Side-chain swaps in an antibody Fv modelled against XisI

The starting design was an antibody Fv that lay across two helical stretches of the XisI protein from a Nostoc species and the loops beside them. All structures here are models, and every effect on binding was judged from a computed interface rather than measured. Numbering is sequential along each chain and follows no antibody scheme.

Target, possibly one domain of the protein: MDRVDRYRQNVRDFLENFAADDPEAQLIFDNERDRYLVMHNGWRGEYRIYGCAMQLDLIEGKVWIQHNSTEIFIDRELIGRGVAPQDIVLGFRSPSVRERLAAALLKDVGNKP

Starting design: VH: QVQLKQSDAELVKPGASVKISCKASGYSFSRGDYHWVKQKPEQGLDWIGYIRPATGKIKYNEKFKDKVTLTADKSSSTASMHLNSLTSEDSAVYFCKRQYSFDRYWGQGTTLTVSS VL: DILMTQSHKFMSTSVGDRVSITCKASQDIDNFLAWYQQKPGRSPKVLIYSVSFRYTGVPDRFTGSGSGTDFTLTISNVQSEDLTDYFCQQFDPNTQTFGVGTKLELK

A model of the two together, with the target as the first chain:
């Protein structure tokens, strides 16, 4: 099993476990295009519950966190499942913010005691 | 916190069957994969397989697929392992392990002794 | 299946020393590697997950390193409670395999 197949399986496993026992959660997996979503869809009394909770994409061998409206630290969850930190992209951040974060990480690694 | 309580030690005769249980508390039972591991004295750890209560997915190590059946009961928050056709080679300590992301919580182990 | 080899079943050390325990995978396992400590009669406890990440409450003297096929658990400033068994484990999504373990003993 190559790295990207491991990442696909980890992303699906994470989202399946996240949605466990949640009747409002709908898993939407496009395995062909590597787009993986959890939608909340339901009702609480007269109140409509509808929206994307999480979207994870695989793009060029990396796991992109495109959306997270939850309190879950998705990057930590993925790292715990074996996804390399450098292969995780914070897609919900702008390109300029991601570039600054990458530069700060390289500086910290070079300067760590 | 998360706790996994396994059933008590078993002394059984060859040819019998046994069920080892693993009861979870302190978190949602359905979140996680419940792995089973065999440990014999002076030998390493052998992975038996896992069950995912959230979906009912089960995976067996090929060398145990004819020996073991894994089940999960959400209503009692219990994962169980059934071993059949017991022989002296099945004498070991058996652990359940909950794996969820970075968490790897182990039960206390269940000693199985198969004796004539 | 992926074979995990710990080349030393026993290693001798002294309190205060630095010791490195090695683990080799029979094929590339990326970062899918964990380290466990097991005391006699006890269940394993996770020390390190995904090669280098310490589990909550694990002392800083435990560090993990490596990639691909070659992995190392290093214990700096060994304490008497550290003189026990250590296992590596690969946790590939399809299968899991363990090293046979390394027992750390007083020199």
């Amino acid at each position: 099993m190559d790295r990207v197949d491991r990442y696909r399986q980890n992303v699906r496993d994470f989202l399946e476990n996240f949605a466990a026992d949640d009747p409002e959660a709908q898993l939407i997996f496009d395995n062909e295009r590597d787009r993986y979503l959890v939608m909340h869809n339901g009702w609480r009394g007269e109140y409509r519950i509808y929206g994307c909770a999480m979207q994870l994409d695989l793009i060029e061998g990396k796991v992109w966190i495109q959306h997270n409206s939850t309190e879950i630290f998705i990057d930590r969850e993925l790292i715990g499942r074996g996804v390399a930190p450098q292969d995780i992209v914070l897609g919900f951040r702008s390109p300029s913010v991601r570039e600054r974060l990458a530069a700060a990480l390289l500086k910290d690694v070079g300067n760590k005691p | 916190q998360v706790q996994l309580k396994q059933s008590d030690a078993e002394l059984v005769k060859p040819g019998a069957s046994v069920k080892i249980s693993c009861k979870a508390s302190g978190y949602s039972f359905s979140r996680g994969d419940y792995h089973w591991v065999k440990q014999k004295p002076e030998q390493g750890l052998d992975w038996i397989g896992y069950i995912r209560p959230a979906t009912g997915k089960i995976k067996y190590n090929e060398k145990f697929k004819d020996k073991v059946t894994l089940t999960a009961d959400k209503s009692s928050s219990t994962a169980s392992m059934h071993l059949n056709s017991l022989t002296s080679e099945d004498s070991a300590v058996y652990f359940c392990k909950r794996q969820y992301s970075f968490d790897r919580y182990w039960g206390q182990g269940t000693t199985l002794t198969v004796s004539s | 299946d992926i074979l995990m080899t710990q080349s030393h079943k026993f290693m001798s050390t002294s309190v205060g020393d630095r010791v490195s325990i090695t683990c080799k995978a029979s094929q590339d396992i990326d970062n899918f590697l964990a380290w466990y400590q097991q005391k006699p009669g006890r269940s394993p406890k996770v020390l390190i997950y995904s090669v280098s990440f310490r589990y909550t409450g694990v002392p800083d003297r435990f560090t993990g390193s490596g990639s691909g096929t070659d992995f190392t658990l290093t214990i700096s400033n060994v304490q008497s409670e550290d003189l026990t068994d250590y296992f590596c484990q690969q946790f590939d999504p399809n299968t899991q395999t363990f090293g046979v373990g390394t027992k750390l003993e007083l020199k």

The heavy chain met the target's Asp13, Glu16, Asn17, Phe18 and Asp21 through CDR-H1 and CDR-H2, and reached Glu77 with CDR-H3. Light-chain Asp30 and Asp92 formed salt bridges in the basic patch made by the target's Arg3 and Arg6, while light-chain aromatic rings covered its Ile79 to Gly82. This design was the initial baseline, and each variant was made from and compared with the baseline of the moment.

Heavy-chain D33E, in CDR-H1, came out behind in the prediction. Asp33 had only grazed the target's Asn17, and with glutamate the complex could not be placed with confidence. The longer acid may have been harder to accommodate near the target's acidic Asp13, though that small original contact explains little.

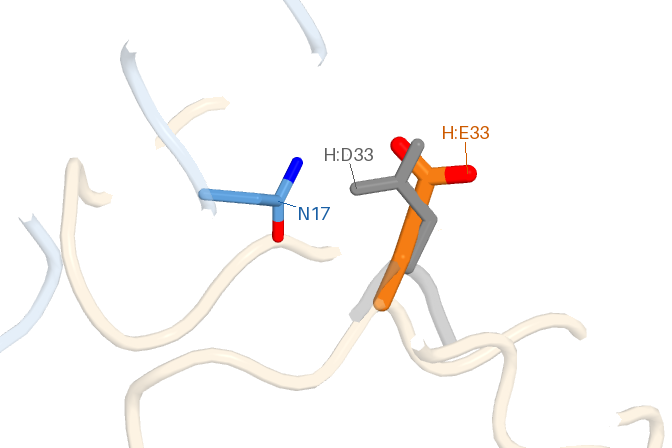
Heavy-chain D33E, laid onto the baseline pose near the target's Asn17, with the old side chain gray, the new one orange and target residues blue. Only one of the repeated predictions is pictured each time, with dashes for its possible hydrogen bonds; the text goes by what most predictions agree on, which may be fewer bonds.

Predicted binding was much weaker with heavy-chain S101D, in CDR-H3. Ser101 had rested against the target's Glu77 and hydrogen-bonded to both its side chain and its backbone. The variant gave no reliable pose, plausibly because aspartate lacks serine's hydroxyl donor and would bring a negative charge up to another.

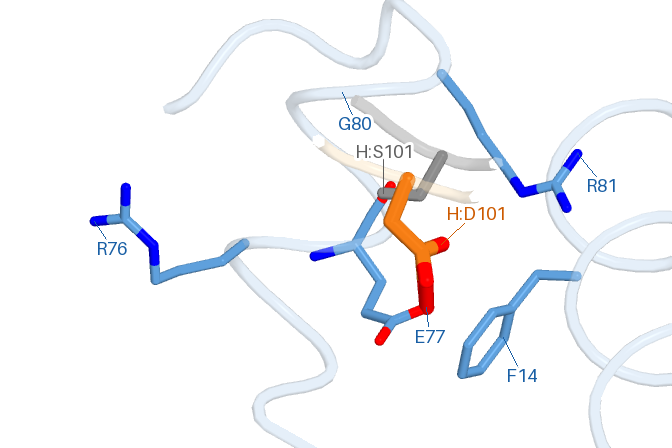
Heavy-chain S101D with the target's Phe14, Arg76, Glu77, Gly80 and Arg81.

Light-chain N31D, in CDR-L1, was predicted to impair binding severely. Asn31 had made only glancing contact with Gly82 and Ala84 in a target loop, yet the aspartate variant had no dependable placement. The two side chains are nearly the same shape, so the added charge, next to light-chain Asp30, may have been responsible.

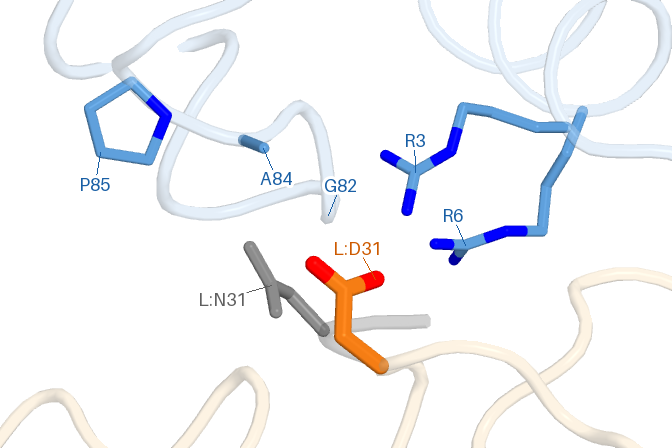
Light-chain N31D with the target's Arg3, Arg6, Gly82, Ala84 and Pro85.

With light-chain F32Y, also in CDR-L1, predicted binding was much stronger. Phe32 had packed against the target's Arg6, Asn10 and Gly82. Tyrosine kept those contacts, reached Arg81 and added a hydrogen bond to Asn10. Nearby, light-chain Asp92 gained packing against Arg6, and light-chain Pro93 against Met1. The hydroxyl appeared to supply a polar partner without sacrificing the ring's fit, and this variant became the baseline.

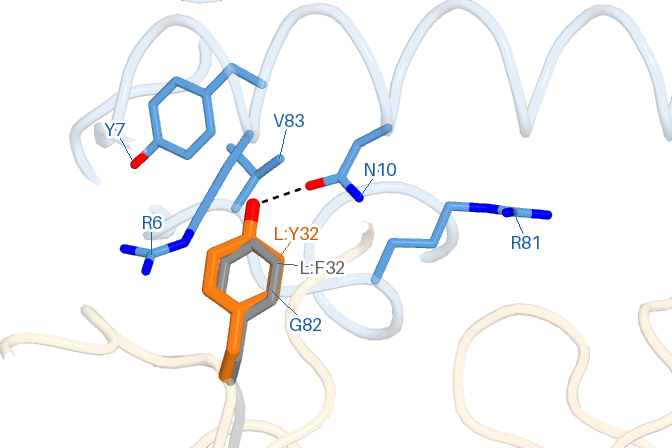
Light-chain F32Y with the target's Arg6, Tyr7, Asn10, Arg81, Gly82 and Val83.

Heavy-chain S101E was predicted to impair binding. Glutamate still lay against the target's Glu77, but serine's hydrogen bonds were gone and two negative charges now sat close together. Light-chain Asp92 also lost its packing against Arg6. Trading a donor for a repelling group was the likely cost, and serine stayed.

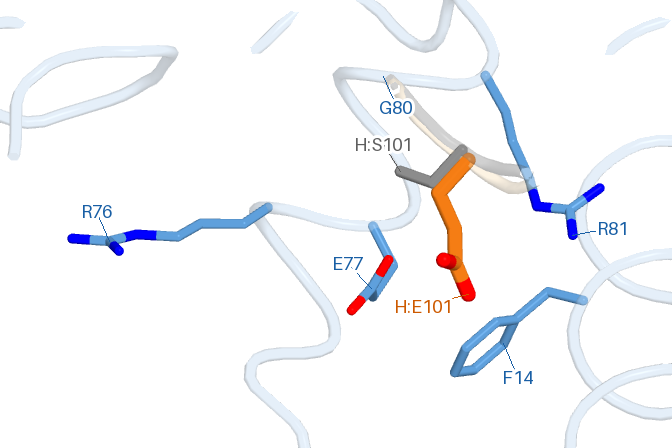
Heavy-chain S101E with the target's Phe14, Arg76, Glu77, Gly80 and Arg81.

Heavy-chain R52K, in CDR-H2, came out ahead in the prediction. Arg52 had packed against the target's Asp13 and formed salt bridges with Asp13 and Glu16, whereas lysine kept only the bridge to Asp13. The backbone hydrogen bond from heavy-chain Gly32 to Asn17 also disappeared, as did the contact of heavy-chain Ala54 with Ala20. These losses do not account for the gain, although lysine did preserve a positive charge facing an acidic surface. The swap was carried into the baseline.

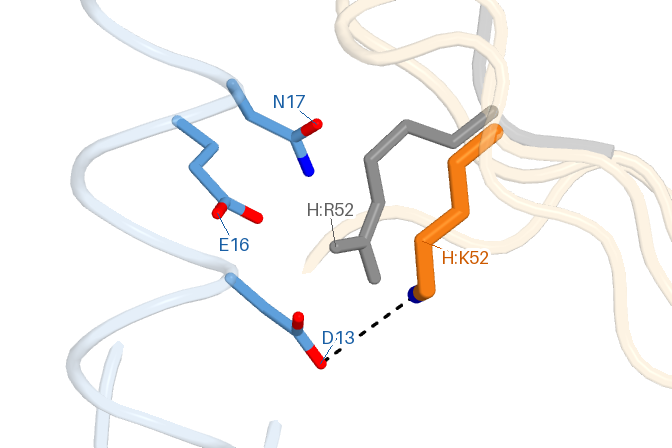
Heavy-chain R52K with the target's Asp13, Glu16 and Asn17.

Light-chain N31I fell far behind in the prediction. Asn31 had been brushing the target's Gly82, Ala84 and Pro85, and isoleucine left the binding mode uncertain. A branched, nonpolar side chain may have crowded that loop or strained CDR-L1, so light contact evidently did not mean freedom to substitute.

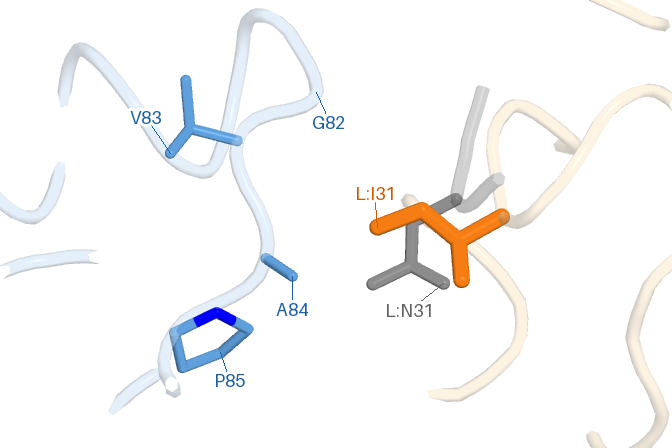
Light-chain N31I with the target's Gly82, Val83, Ala84 and Pro85.

For heavy-chain S101L, predicted binding was much weaker. No trustworthy pose replaced the one in which serine hydrogen-bonded to the target's Glu77. Leucine is uncharged, which suggested that repulsion was not the only problem at this position: the lost hydroxyl or the added bulk probably mattered too.

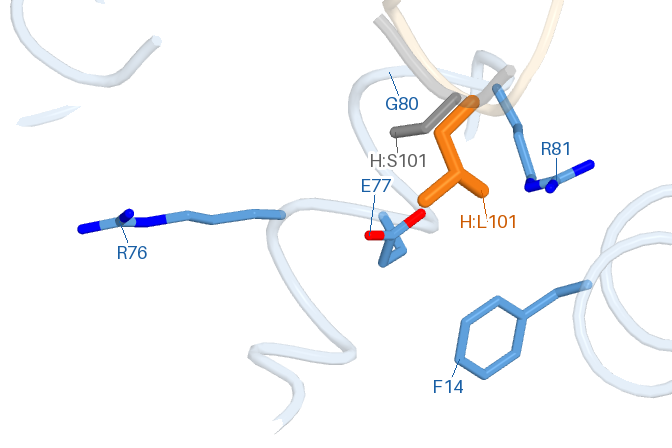
Heavy-chain S101L, laid onto the baseline pose, with the target's Phe14, Arg76, Glu77, Gly80 and Arg81.

The heavy-chain swap R31T, in CDR-H1, was predicted to impair binding greatly. Arg31 had hydrogen-bonded to the backbone of the target's Asn17 and Phe18, near the end of a helix, and the variant could not be positioned reliably. Exposed backbone carbonyls suit a long, positively charged donor, and threonine was probably too short to reach them.

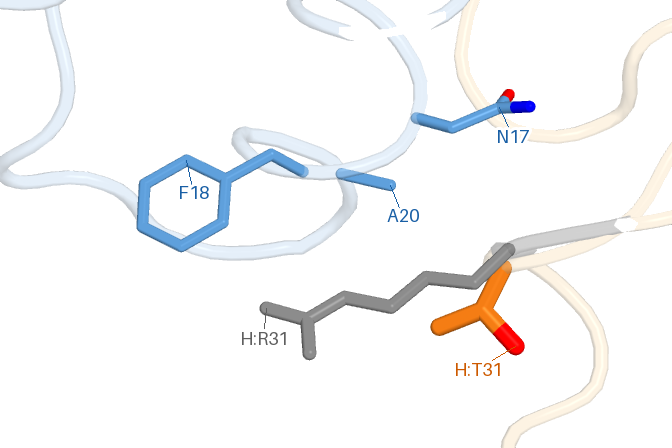
Heavy-chain R31T, laid onto the baseline pose, with the target's Asn17, Phe18 and Ala20.

Light-chain Y32N came out far behind in the prediction. Tyr32 had lain against the target's Arg6, Asn10, Arg81 and Gly82 and hydrogen-bonded to Asn10, while asparagine yielded no convincing complex. An amide can form hydrogen bonds but lacks the ring's reach and surface, so polarity alone seemed insufficient here.

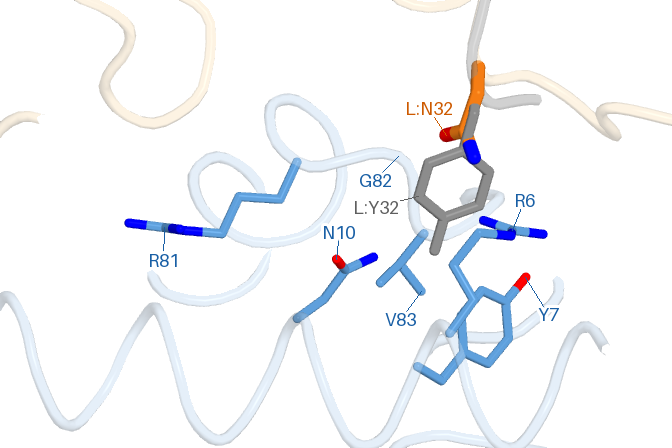
Light-chain Y32N with the target's Arg6, Tyr7, Asn10, Arg81, Gly82 and Val83.

Heavy-chain S101Y made predicted binding much weaker. The model no longer settled on a pose, and serine's hydrogen bonds to the target's Glu77 had no identifiable substitute. Tyrosine has a hydroxyl but holds it far from the backbone on a large ring. Together with the aspartate, glutamate and leucine variants, this pointed to a need for a small, close-set donor.

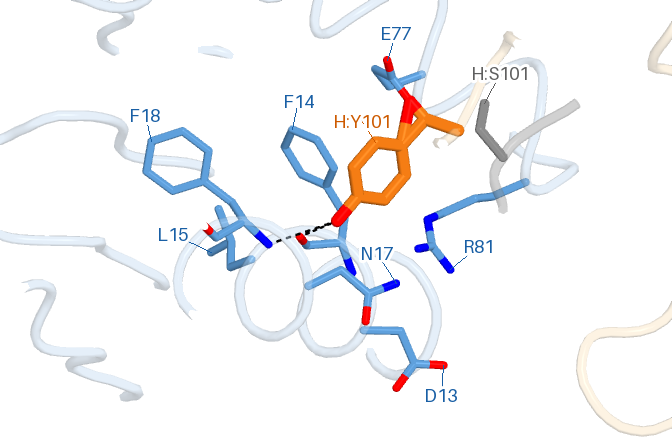
Heavy-chain S101Y with the target's Asp13, Phe14, Leu15, Asn17, Phe18, Glu77 and Arg81.

Heavy-chain K52H left predicted binding about the same. Lysine's salt bridge to the target's Asp13 gave way to a hydrogen bond from histidine to Asn17. One polar contact apparently made up for the other, implying that a full positive charge was not essential. The baseline kept lysine.

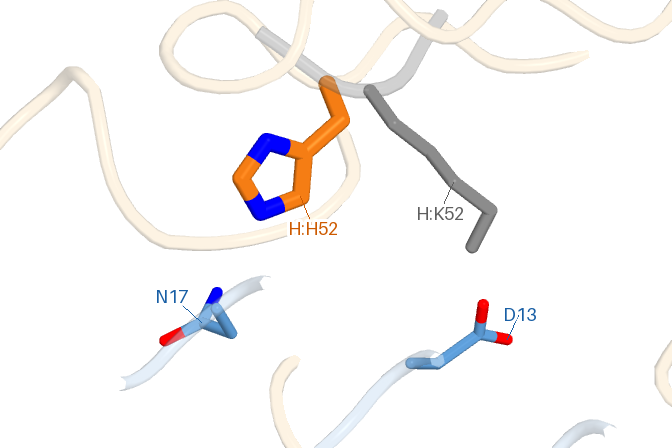
Heavy-chain K52H with the target's Asp13 and Asn17.

Heavy-chain F102K, in CDR-H3, was predicted to improve binding. Phe102 had skimmed the target's Arg76 and Gly80, and lysine skimmed only Gly80, forming no salt bridge. Elsewhere, heavy-chain Asp33 was no longer close to the like-charged Asp13 of the target. That relief may have helped, as may a polar side chain replacing a little-used ring, but the direct contacts offered no explanation. Lys102 joined the baseline.

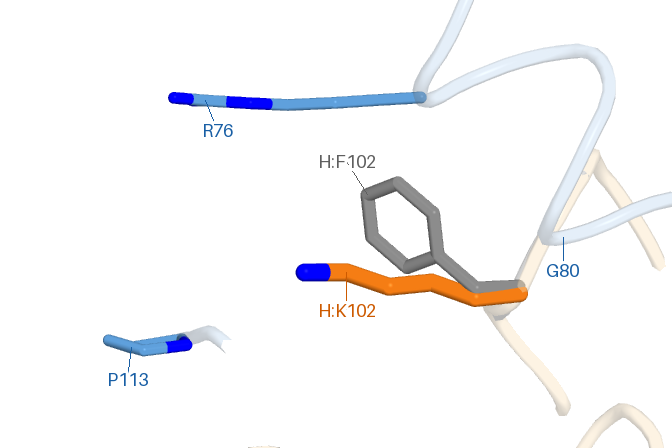
Heavy-chain F102K with the target's Arg76, Gly80 and Pro113.

Predicted binding was much weaker after light-chain Y49A, a framework swap beside CDR-L2. Tyr49 had packed against the target's Gly80, while alanine made no lasting contact. The hydrogen bonding to Glu77 shifted too, with heavy-chain Tyr100 losing a bond and heavy-chain Ser101 gaining one. Glycine leaves the backbone open to a flat ring, and removing that ring probably cost both this packing and support for CDR-H3.

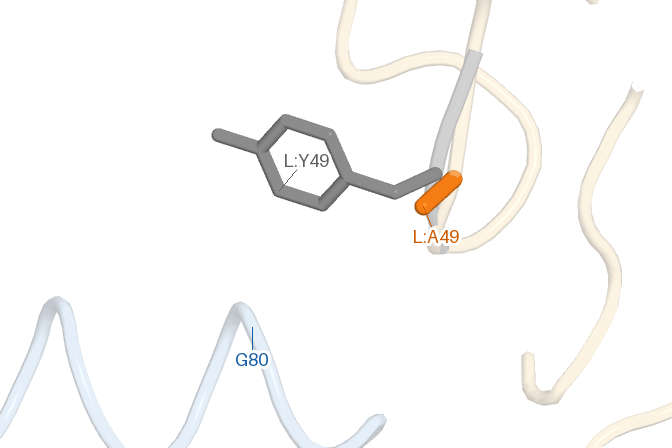
Light-chain Y49A with the target's Gly80.

Light-chain R54L, in CDR-L2, made no appreciable difference in the prediction. Neither arginine nor leucine held a steady contact with the target, consistent with a position outside the working interface. Arginine was retained.

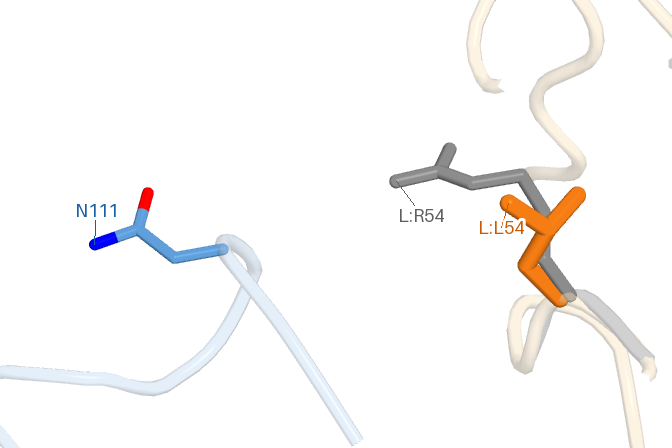
Light-chain R54L with the target's Asn111.

Light-chain N31G came out roughly level in the prediction. Where asparagine had brushed the target's Gly82, Ala84 and Pro85, glycine brushed only Gly82. The amide therefore seemed dispensable, and the aspartate and isoleucine results more likely reflected what those residues introduced than what they removed. Asn31 remained in the baseline.

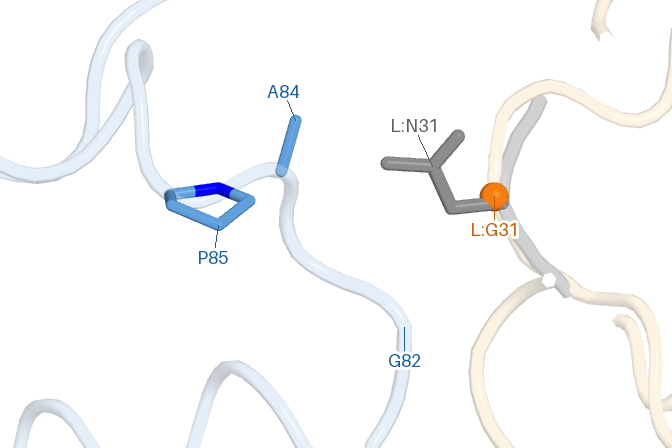
Light-chain N31G with the target's Gly82, Ala84 and Pro85.

The best design overall combined light-chain F32Y with heavy-chain R52K and F102K. Its interface was modelled with confidence, and its predicted binding was much stronger than that of the starting design.

Final design: VH: QVQLKQSDAELVKPGASVKISCKASGYSFSRGDYHWVKQKPEQGLDWIGYIKPATGKIKYNEKFKDKVTLTADKSSSTASMHLNSLTSEDSAVYFCKRQYSKDRYWGQGTTLTVSS VL: DILMTQSHKFMSTSVGDRVSITCKASQDIDNYLAWYQQKPGRSPKVLIYSVSFRYTGVPDRFTGSGSGTDFTLTISNVQSEDLTDYFCQQFDPNTQTFGVGTKLELK

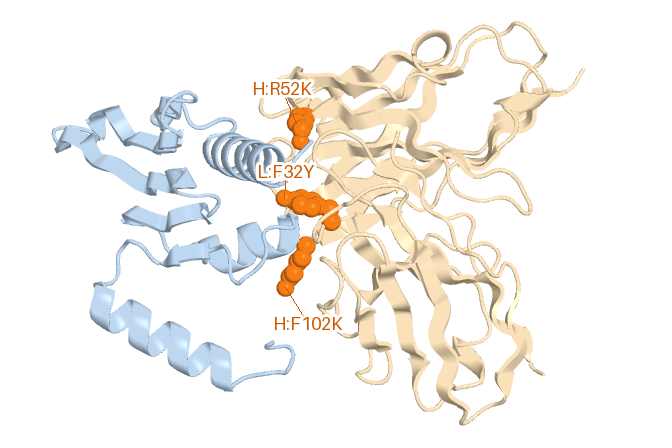
The whole final complex, with the target pale blue, the binder pale orange and side chains that differ from the start as orange spheres.

For this target, the predictions favor aromatic rings over the stretch from Ile79 to Gly82, especially light-chain Tyr49 on Gly80 and light-chain Tyr32, whose hydroxyl also reaches Asn10. They favor a small donor, heavy-chain Ser101, at Glu77, and a long one, heavy-chain Arg31, at the backbone around Phe18. Lysine or histidine suits heavy-chain position 52 near Asp13 and Asn17, and lysine is preferred to phenylalanine at heavy-chain position 102. Light-chain Asp30 and Asp92 paired with the target's basic patch in both the starting and final models, though neither was varied. The changes to avoid are acidic or bulky residues at heavy-chain position 101, a longer acid at heavy-chain position 33, aspartate or isoleucine at light-chain position 31, and shorter side chains in place of heavy-chain Arg31 or light-chain Tyr32 and Tyr49.